The target is a YCII-related domain-containing protein from Bacillota, possibly just one domain of it.

Target sequence: MFLITITIKSDQVPKDQAEELLAKHRAWFKSEFDAGNFKIVGPLKDRGMAGIVIAKADSRQELDAMIAKDAYYPNLATYDVAEFKANLVADDIEGD

Starting sequence of the 64-residue minibinder: MKLNKDDLKFVLRVMLESGDYSEEFRELYEEYMKEDSEEALDEFLAQPEVKEILEEAADEYFAI

Every structure and outcome described here is a model's prediction, and none comes from an experiment.

Would you expect the binder replacements L3->I/D7->T to destabilise the complex? Yes, it is likely less stable than with the template, our best design so far, which for now is the starting sequence. Position 3 lies in the binder's opening loop and position 7 in its first helix. Neither design can be placed reliably on the target, so contacts cannot tell us why.

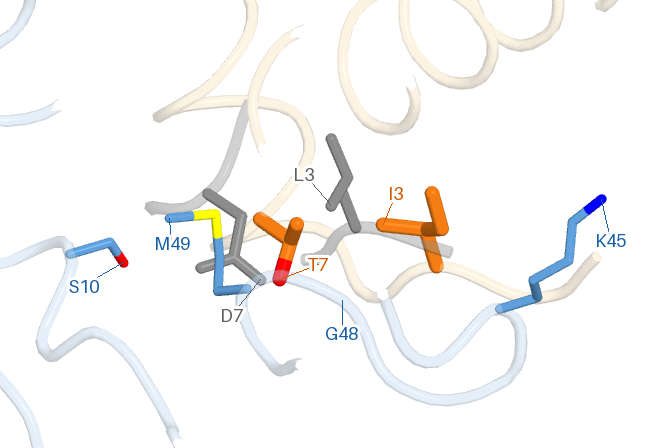
L3->I/D7->T near target S10, K45, G48 and M49, with old side chains gray, new ones orange and target residues blue. Only one of the repeated predictions is pictured each time, with dashes for its possible hydrogen bonds; the text follows the consensus of the predictions, so the two can differ.

Can you tell me whether F10->M/Y61->E improves or worsens binding? Neither; the prediction looks neutral. The binder gives up aromatic rings in its first and fourth helices, taking a flexible hydrophobic chain and an acid instead. Its placement stays uncertain, and the template stands.

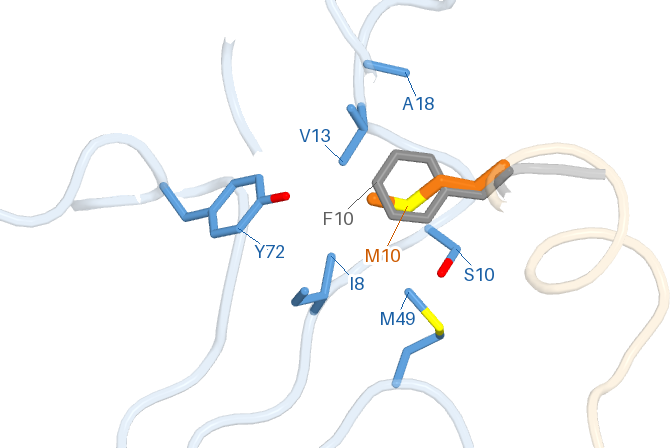
F10->M among target I8, S10, V13, A18, M49 and Y72.

Would F10->N leave the binder holding the target any differently from the template? Yes, it is predicted to bind more weakly. There are no dependable contacts to read, but asparagine is small and polar, so we might infer that this helix position prefers a hydrophobic side chain.

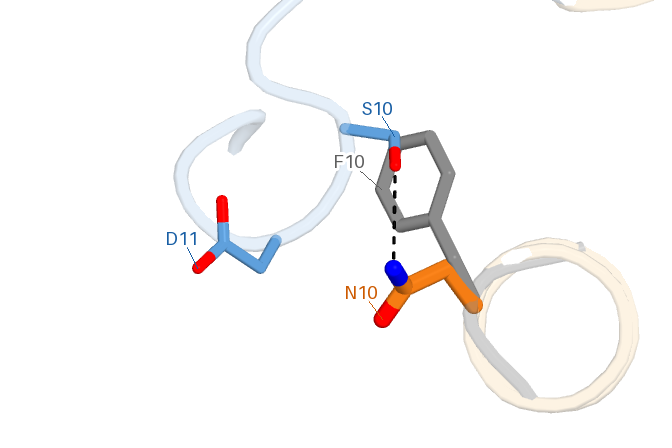
F10->N beside target S10 and D11, with the old binder laid onto the new pose.

Would you expect V11->L to destabilise the complex? No, stability likely stays about the same. Leucine adds a carbon and generally suits a helix better than valine, yet this change in the first helix leaves the binder's position on the target unresolved. We keep valine.

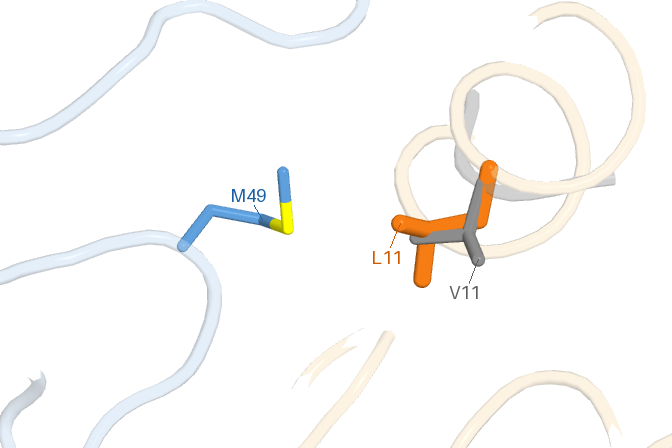
V11->L beside target M49.

Does L3->N improve or worsen binding? Neither, as far as the model can tell. The new asparagine in the opening loop only grazes target G48 and M49, and we have no trustworthy view of the leucine for comparison. The template is still the starting sequence.

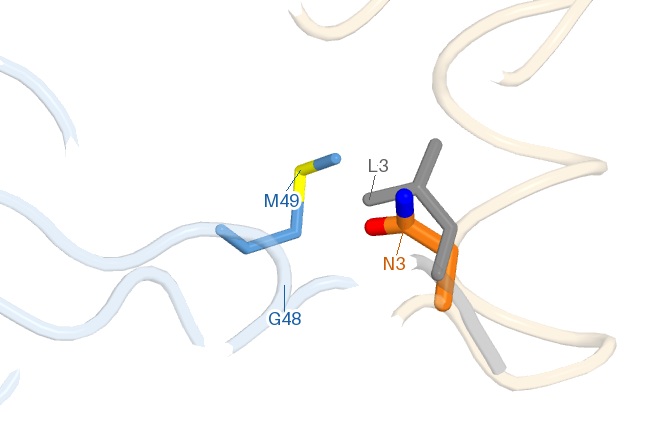
L3->N beside target G48 and M49.

Would M1->R/I64->Q make the binder bind any differently? No, predicted binding is essentially unchanged. Both ends of the chain trade a hydrophobic side chain for a charged or polar one, but neither end has a well-defined place on the target before or after. The pair is set aside.

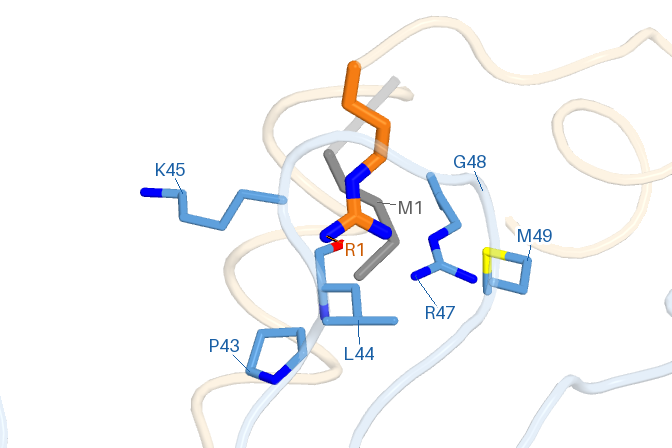
M1->R near target P43, L44, K45, R47, G48 and M49.

Would you expect F10->L/A63->F to destabilise the complex? No, the complex is likely stabilised, and this becomes the template. We now have an interface to read: binder L10, in the first helix, rests against target S10, V13 and M49, while binder F63, in the tail loop, meets target P43. Two hydrophobic footholds may help settle the binder's orientation, though this round cannot divide the credit between them.

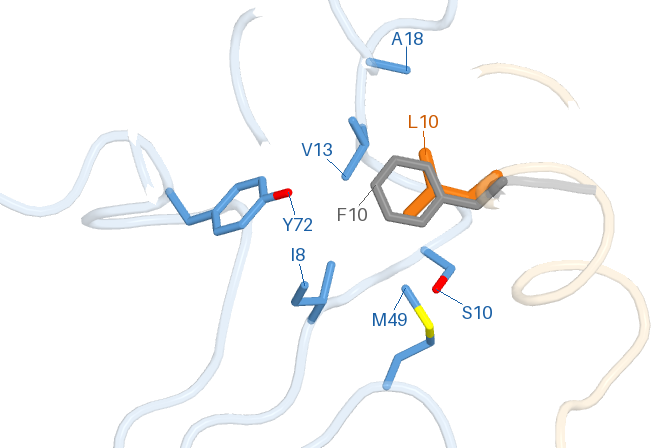
F10->L among target I8, S10, V13, A18, M49 and Y72.

Can you tell me whether M1->R/I53->A helps or harms binding? Neither; it is computed to be about neutral, so the template stays. Binder M1 makes a backbone-to-backbone hydrogen bond with target K45, whereas arginine leans on K45 and hydrogen-bonds to the backbone of target L44 and G48. Meanwhile binder D59 stops packing against K45, so gains and losses may cancel. Position 53, in the fourth helix, has no lasting target contact with either side chain.

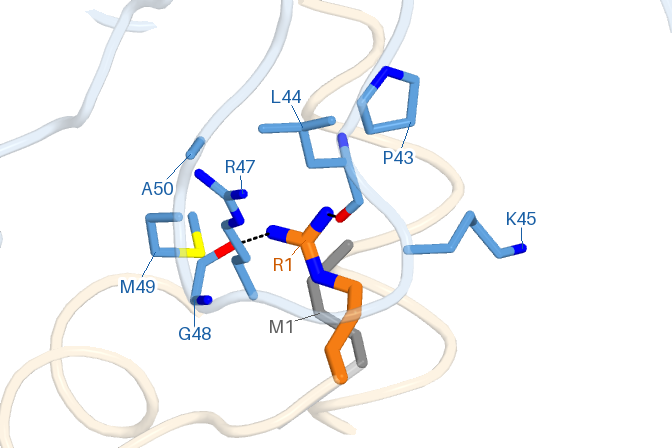
M1->R alongside target P43, L44, K45, G48 and M49.

Would L10->T/F62->T bind any differently from the template? Yes, far more weakly, the model predicts. In the template, binder L10 touches target S10, V13 and M49, and binder F62 in the tail touches target I8, P43 and M49. With two small, polar threonines, the binder no longer has a reliable placement. Lost hydrophobic packing is a plausible cause, at either site or both.

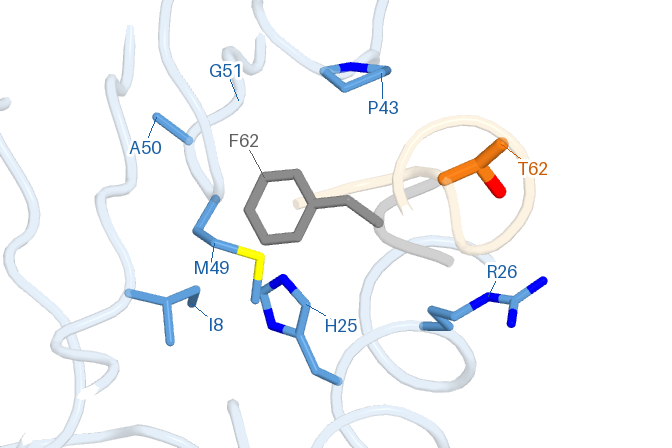
F62->T near target I8, H25, R26, P43 and M49.

Would you expect E17->F/F62->L to destabilise the complex? Yes, it likely does. Binder E17, in the first helix, lies against target E19 and hydrogen-bonds to its backbone, which a phenylalanine side chain cannot do. Leucine at 62 stays hydrophobic but lacks the broad ring that meets target I8, P43 and M49. Either loss could matter, and the new arrangement is too uncertain to say more.

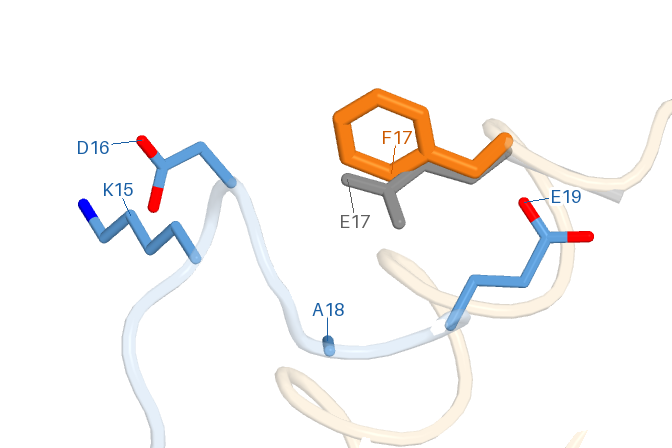
E17->F near target K15, D16, A18 and E19.

Does I64->Q on its own improve or worsen binding? It improves predicted binding greatly and enters the template. The binder's terminal isoleucine sits against target F29, while glutamine only brushes target R26, F29 and V41. Elsewhere, binder M1 gains contact with target P43 and M49, and binder D59 with P43.

In this new template, binder F63 is surrounded by target I6, I8, F29, G42, P43, M49, A50 and G51. Perhaps a polar last residue, content to face water, lets its neighbour settle into that pocket. That would fit the neutral sixth round, when Q64 arrived with R1 in a binder lacking L10 and F63.

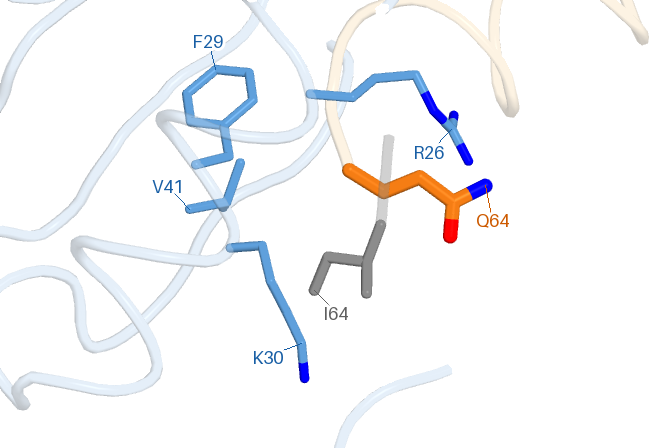
I64->Q near target R26, F29, K30 and V41.

Would F62->N/F63->L change how the binder holds the target? Yes, the modelled hold is far weaker. Binder F62 now lies against target L22 and M49, and its backbone hydrogen-bonds to target H25; asparagine contacts target P43 instead. Leucine at 63 merely skims P43, leaving the rest of the pocket. Binder L10 and V14 pick up target A18 and E19 respectively, but the contacts just gained by M1 and D59 disappear. Together, the two rings seem to anchor the tail.

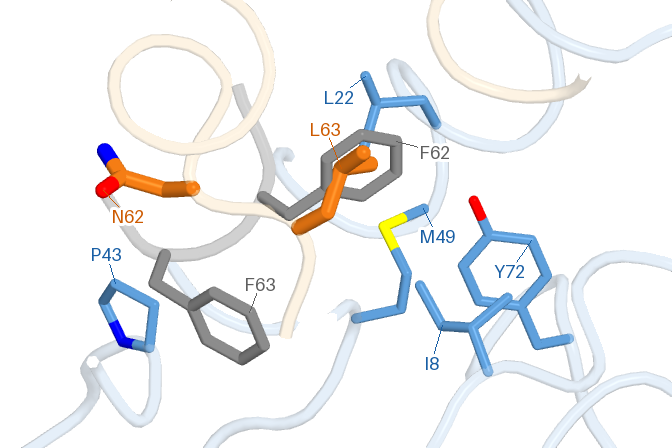
F62->N/F63->L near target I8, L22, P43, M49 and Y72, with the old binder laid onto the new pose.

Would you expect K2->N/Y61->M to destabilise the complex? No, it is likely stabilised, and both replacements join the template. Binder position 2 keeps its backbone hydrogen bond to the backbone of target G48. Position 61 keeps its own backbone bond to target R26, but loses the tyrosine's contact with target L22. Binder Q64 settles against R26, while binder D59 leaves target P43. Removing a positive charge near target K45 might help, but the contacts do not clearly explain the gain, and neither replacement is tested alone.

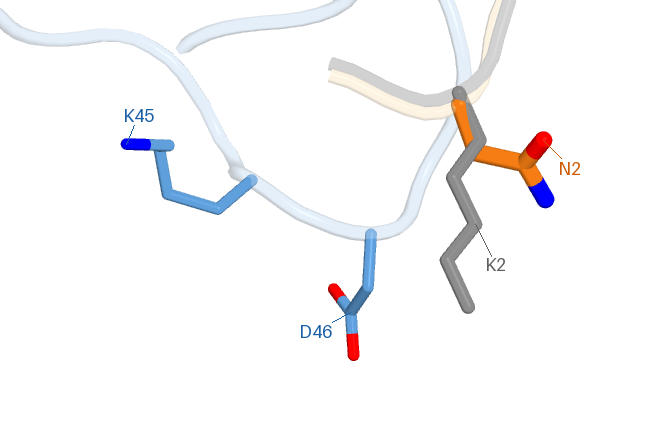
K2->N near target K45 and D46.

Can you tell me whether L3->V improves or worsens binding? It is predicted to worsen it. Leucine reaches target G48 and M49, the shorter valine only G48. Binder M1 also loses target P43 and M49, and binder N2 its backbone bond to G48. New contacts from binder V11, M61 and F62 apparently do not compensate. Leucine may hold the opening loop in place in this template, although asparagine was tolerated here before the binder had a defined placement.

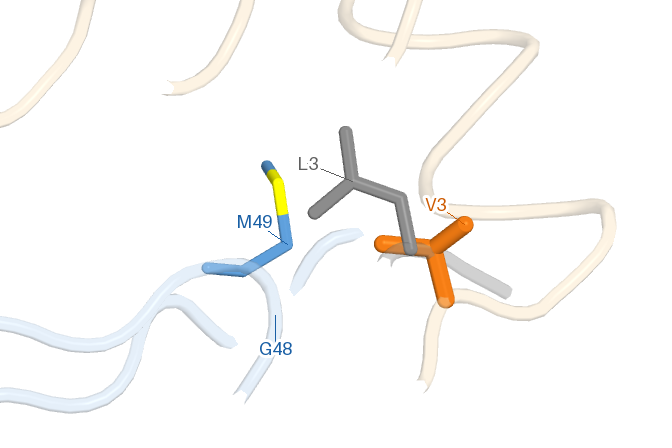
L3->V beside target G48 and M49.

Would D6->P bind any differently from the template? No, essentially the same binding is expected, and aspartate stays. Binder D6 touches target D11, bringing two negative charges close. Proline keeps the contact without the repulsion, and is often tolerated near the start of a helix. The repulsion may be mild, or proline may bring an offsetting cost.

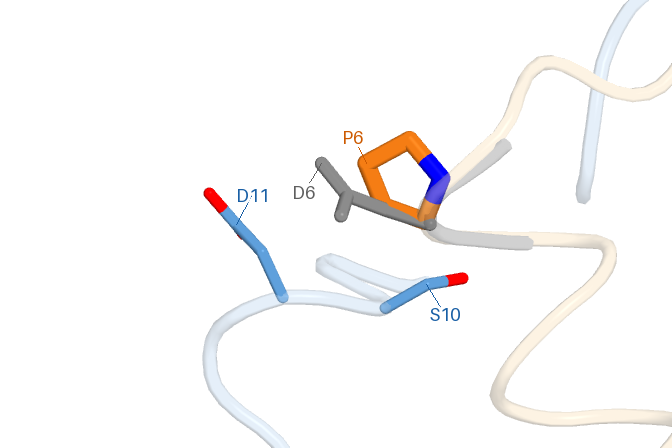
D6->P beside target S10 and D11.

Would you expect L10->I to destabilise the complex? Yes, it is likely destabilised. Isoleucine keeps leucine's contacts with target S10 and V13 and adds A18, while binder D6 and R13 gain target S10 and K15 respectively. However, binder E17 loses its hydrogen bond to the backbone of target E19. Isoleucine branches close to the backbone and may shift how the helix sits, so touching more residues need not mean fitting better.

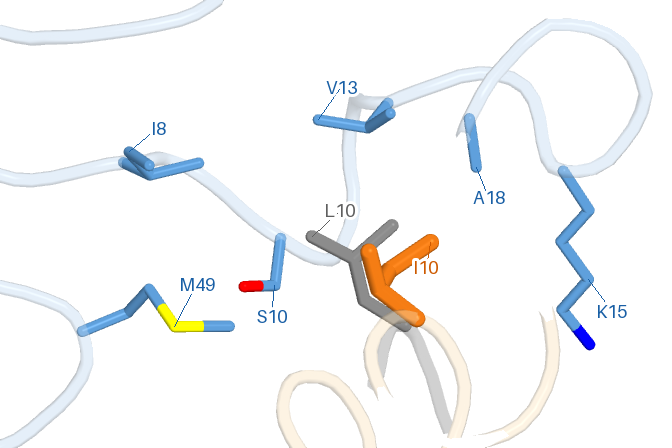
L10->I among target I8, S10, V13, K15, A18 and M49.

Does F63->P strengthen or weaken binding? It weakens predicted binding severely. Of the whole pocket around the phenylalanine, proline reaches only target F29. The opening loop changes too: binder M1 moves from target P43 and M49 to G48, and binder N2 loses its backbone bond. Proline both removes the aromatic ring and constrains the backbone, and either could contribute.

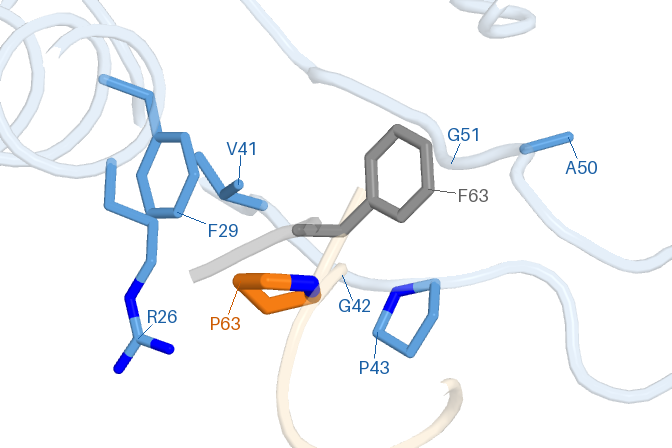
F63->P near target R26, F29, V41, G42, P43, A50 and G51.

Would L3->Y/E17->R leave binding any different from the template's? Yes, it is computed to be far weaker. Tyrosine still meets target G48 and M49, but binder M1 and N2 lose their contacts, suggesting that its bulk displaces the loop. Arginine still touches target E19 and removes a pairing of like charges, yet forfeits the hydrogen bond to that residue's backbone. An attractive charge evidently does not rescue this pair, though we cannot say which replacement costs more.

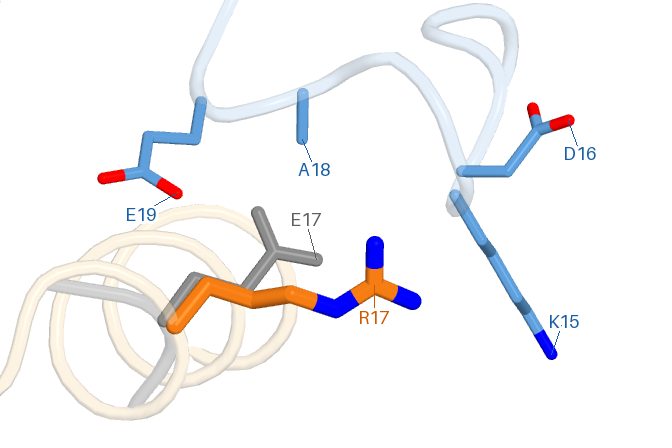
E17->R near target K15, D16, A18 and E19.

Would you expect F63->A to destabilise the complex? Yes, likely by a large margin. Alanine retains only target P43 from the pocket. Binder M1 loses target P43 and M49, and binder D59 its packing against target K45, although the first helix gains some contacts. Since alanine lacks proline's backbone constraint and also fares very poorly, the missing ring is the simplest explanation for both rounds.

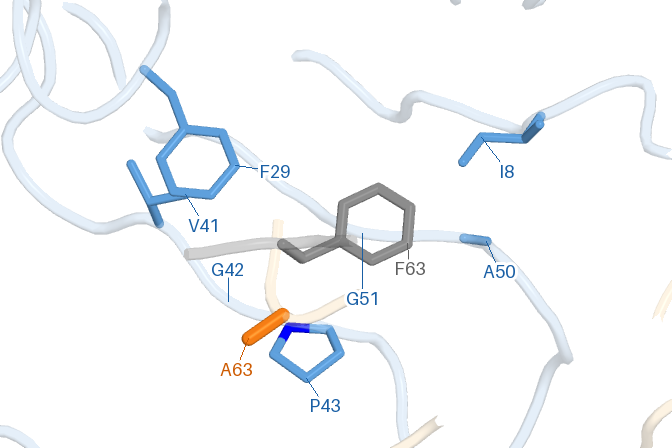
F63->A near target I8, F29, V41, G42, P43, A50 and G51.

The best design overall carries K2->N/F10->L/Y61->M/A63->F/I64->Q. It is predicted to bind far better than the starting sequence, with a confidently modelled interface.

Its sequence is: MNLNKDDLKLVLRVMLESGDYSEEFRELYEEYMKEDSEEALDEFLAQPEVKEILEEAADEMFFQ

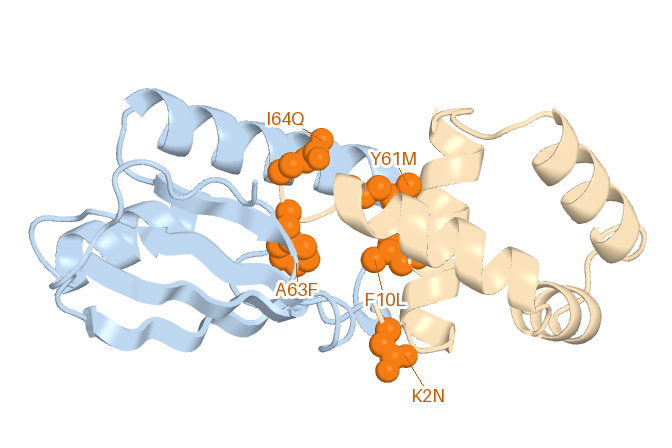
The whole final complex, with the target pale blue, the binder pale orange and side chains that differ from the start as orange spheres.

So what does this target want from a binder? Above all, the predictions favor phenylalanine at binder position 63, filling the largely hydrophobic pocket around target I6, I8, F29, P43 and M49. They favor polar glutamine over isoleucine beside it at 64. A second ring at 62, against target I8, L22 and M49, also appears useful, though it is only ever replaced alongside another residue. Nearby, the binder's backbone hydrogen-bonds to target H25 and R26, and binder D59 forms a salt bridge with target K45.

In the first helix, the predictions favor leucine at 10, against target S10 and V13, and apparently glutamate at 17, for its bond to the backbone of target E19. In the opening loop they favor leucine at 3, against target G48 and M49, with the backbone bond from binder position 2 intact. Binder N2 and M61 are supported only as a pair.

The predictions argue against alanine or proline at 63, asparagine or isoleucine at 10, and valine at 3. They also give no reason to treat an extra contact or a relieved like charge as a gain in itself, especially when a hydrogen bond to the target's backbone is lost along the way.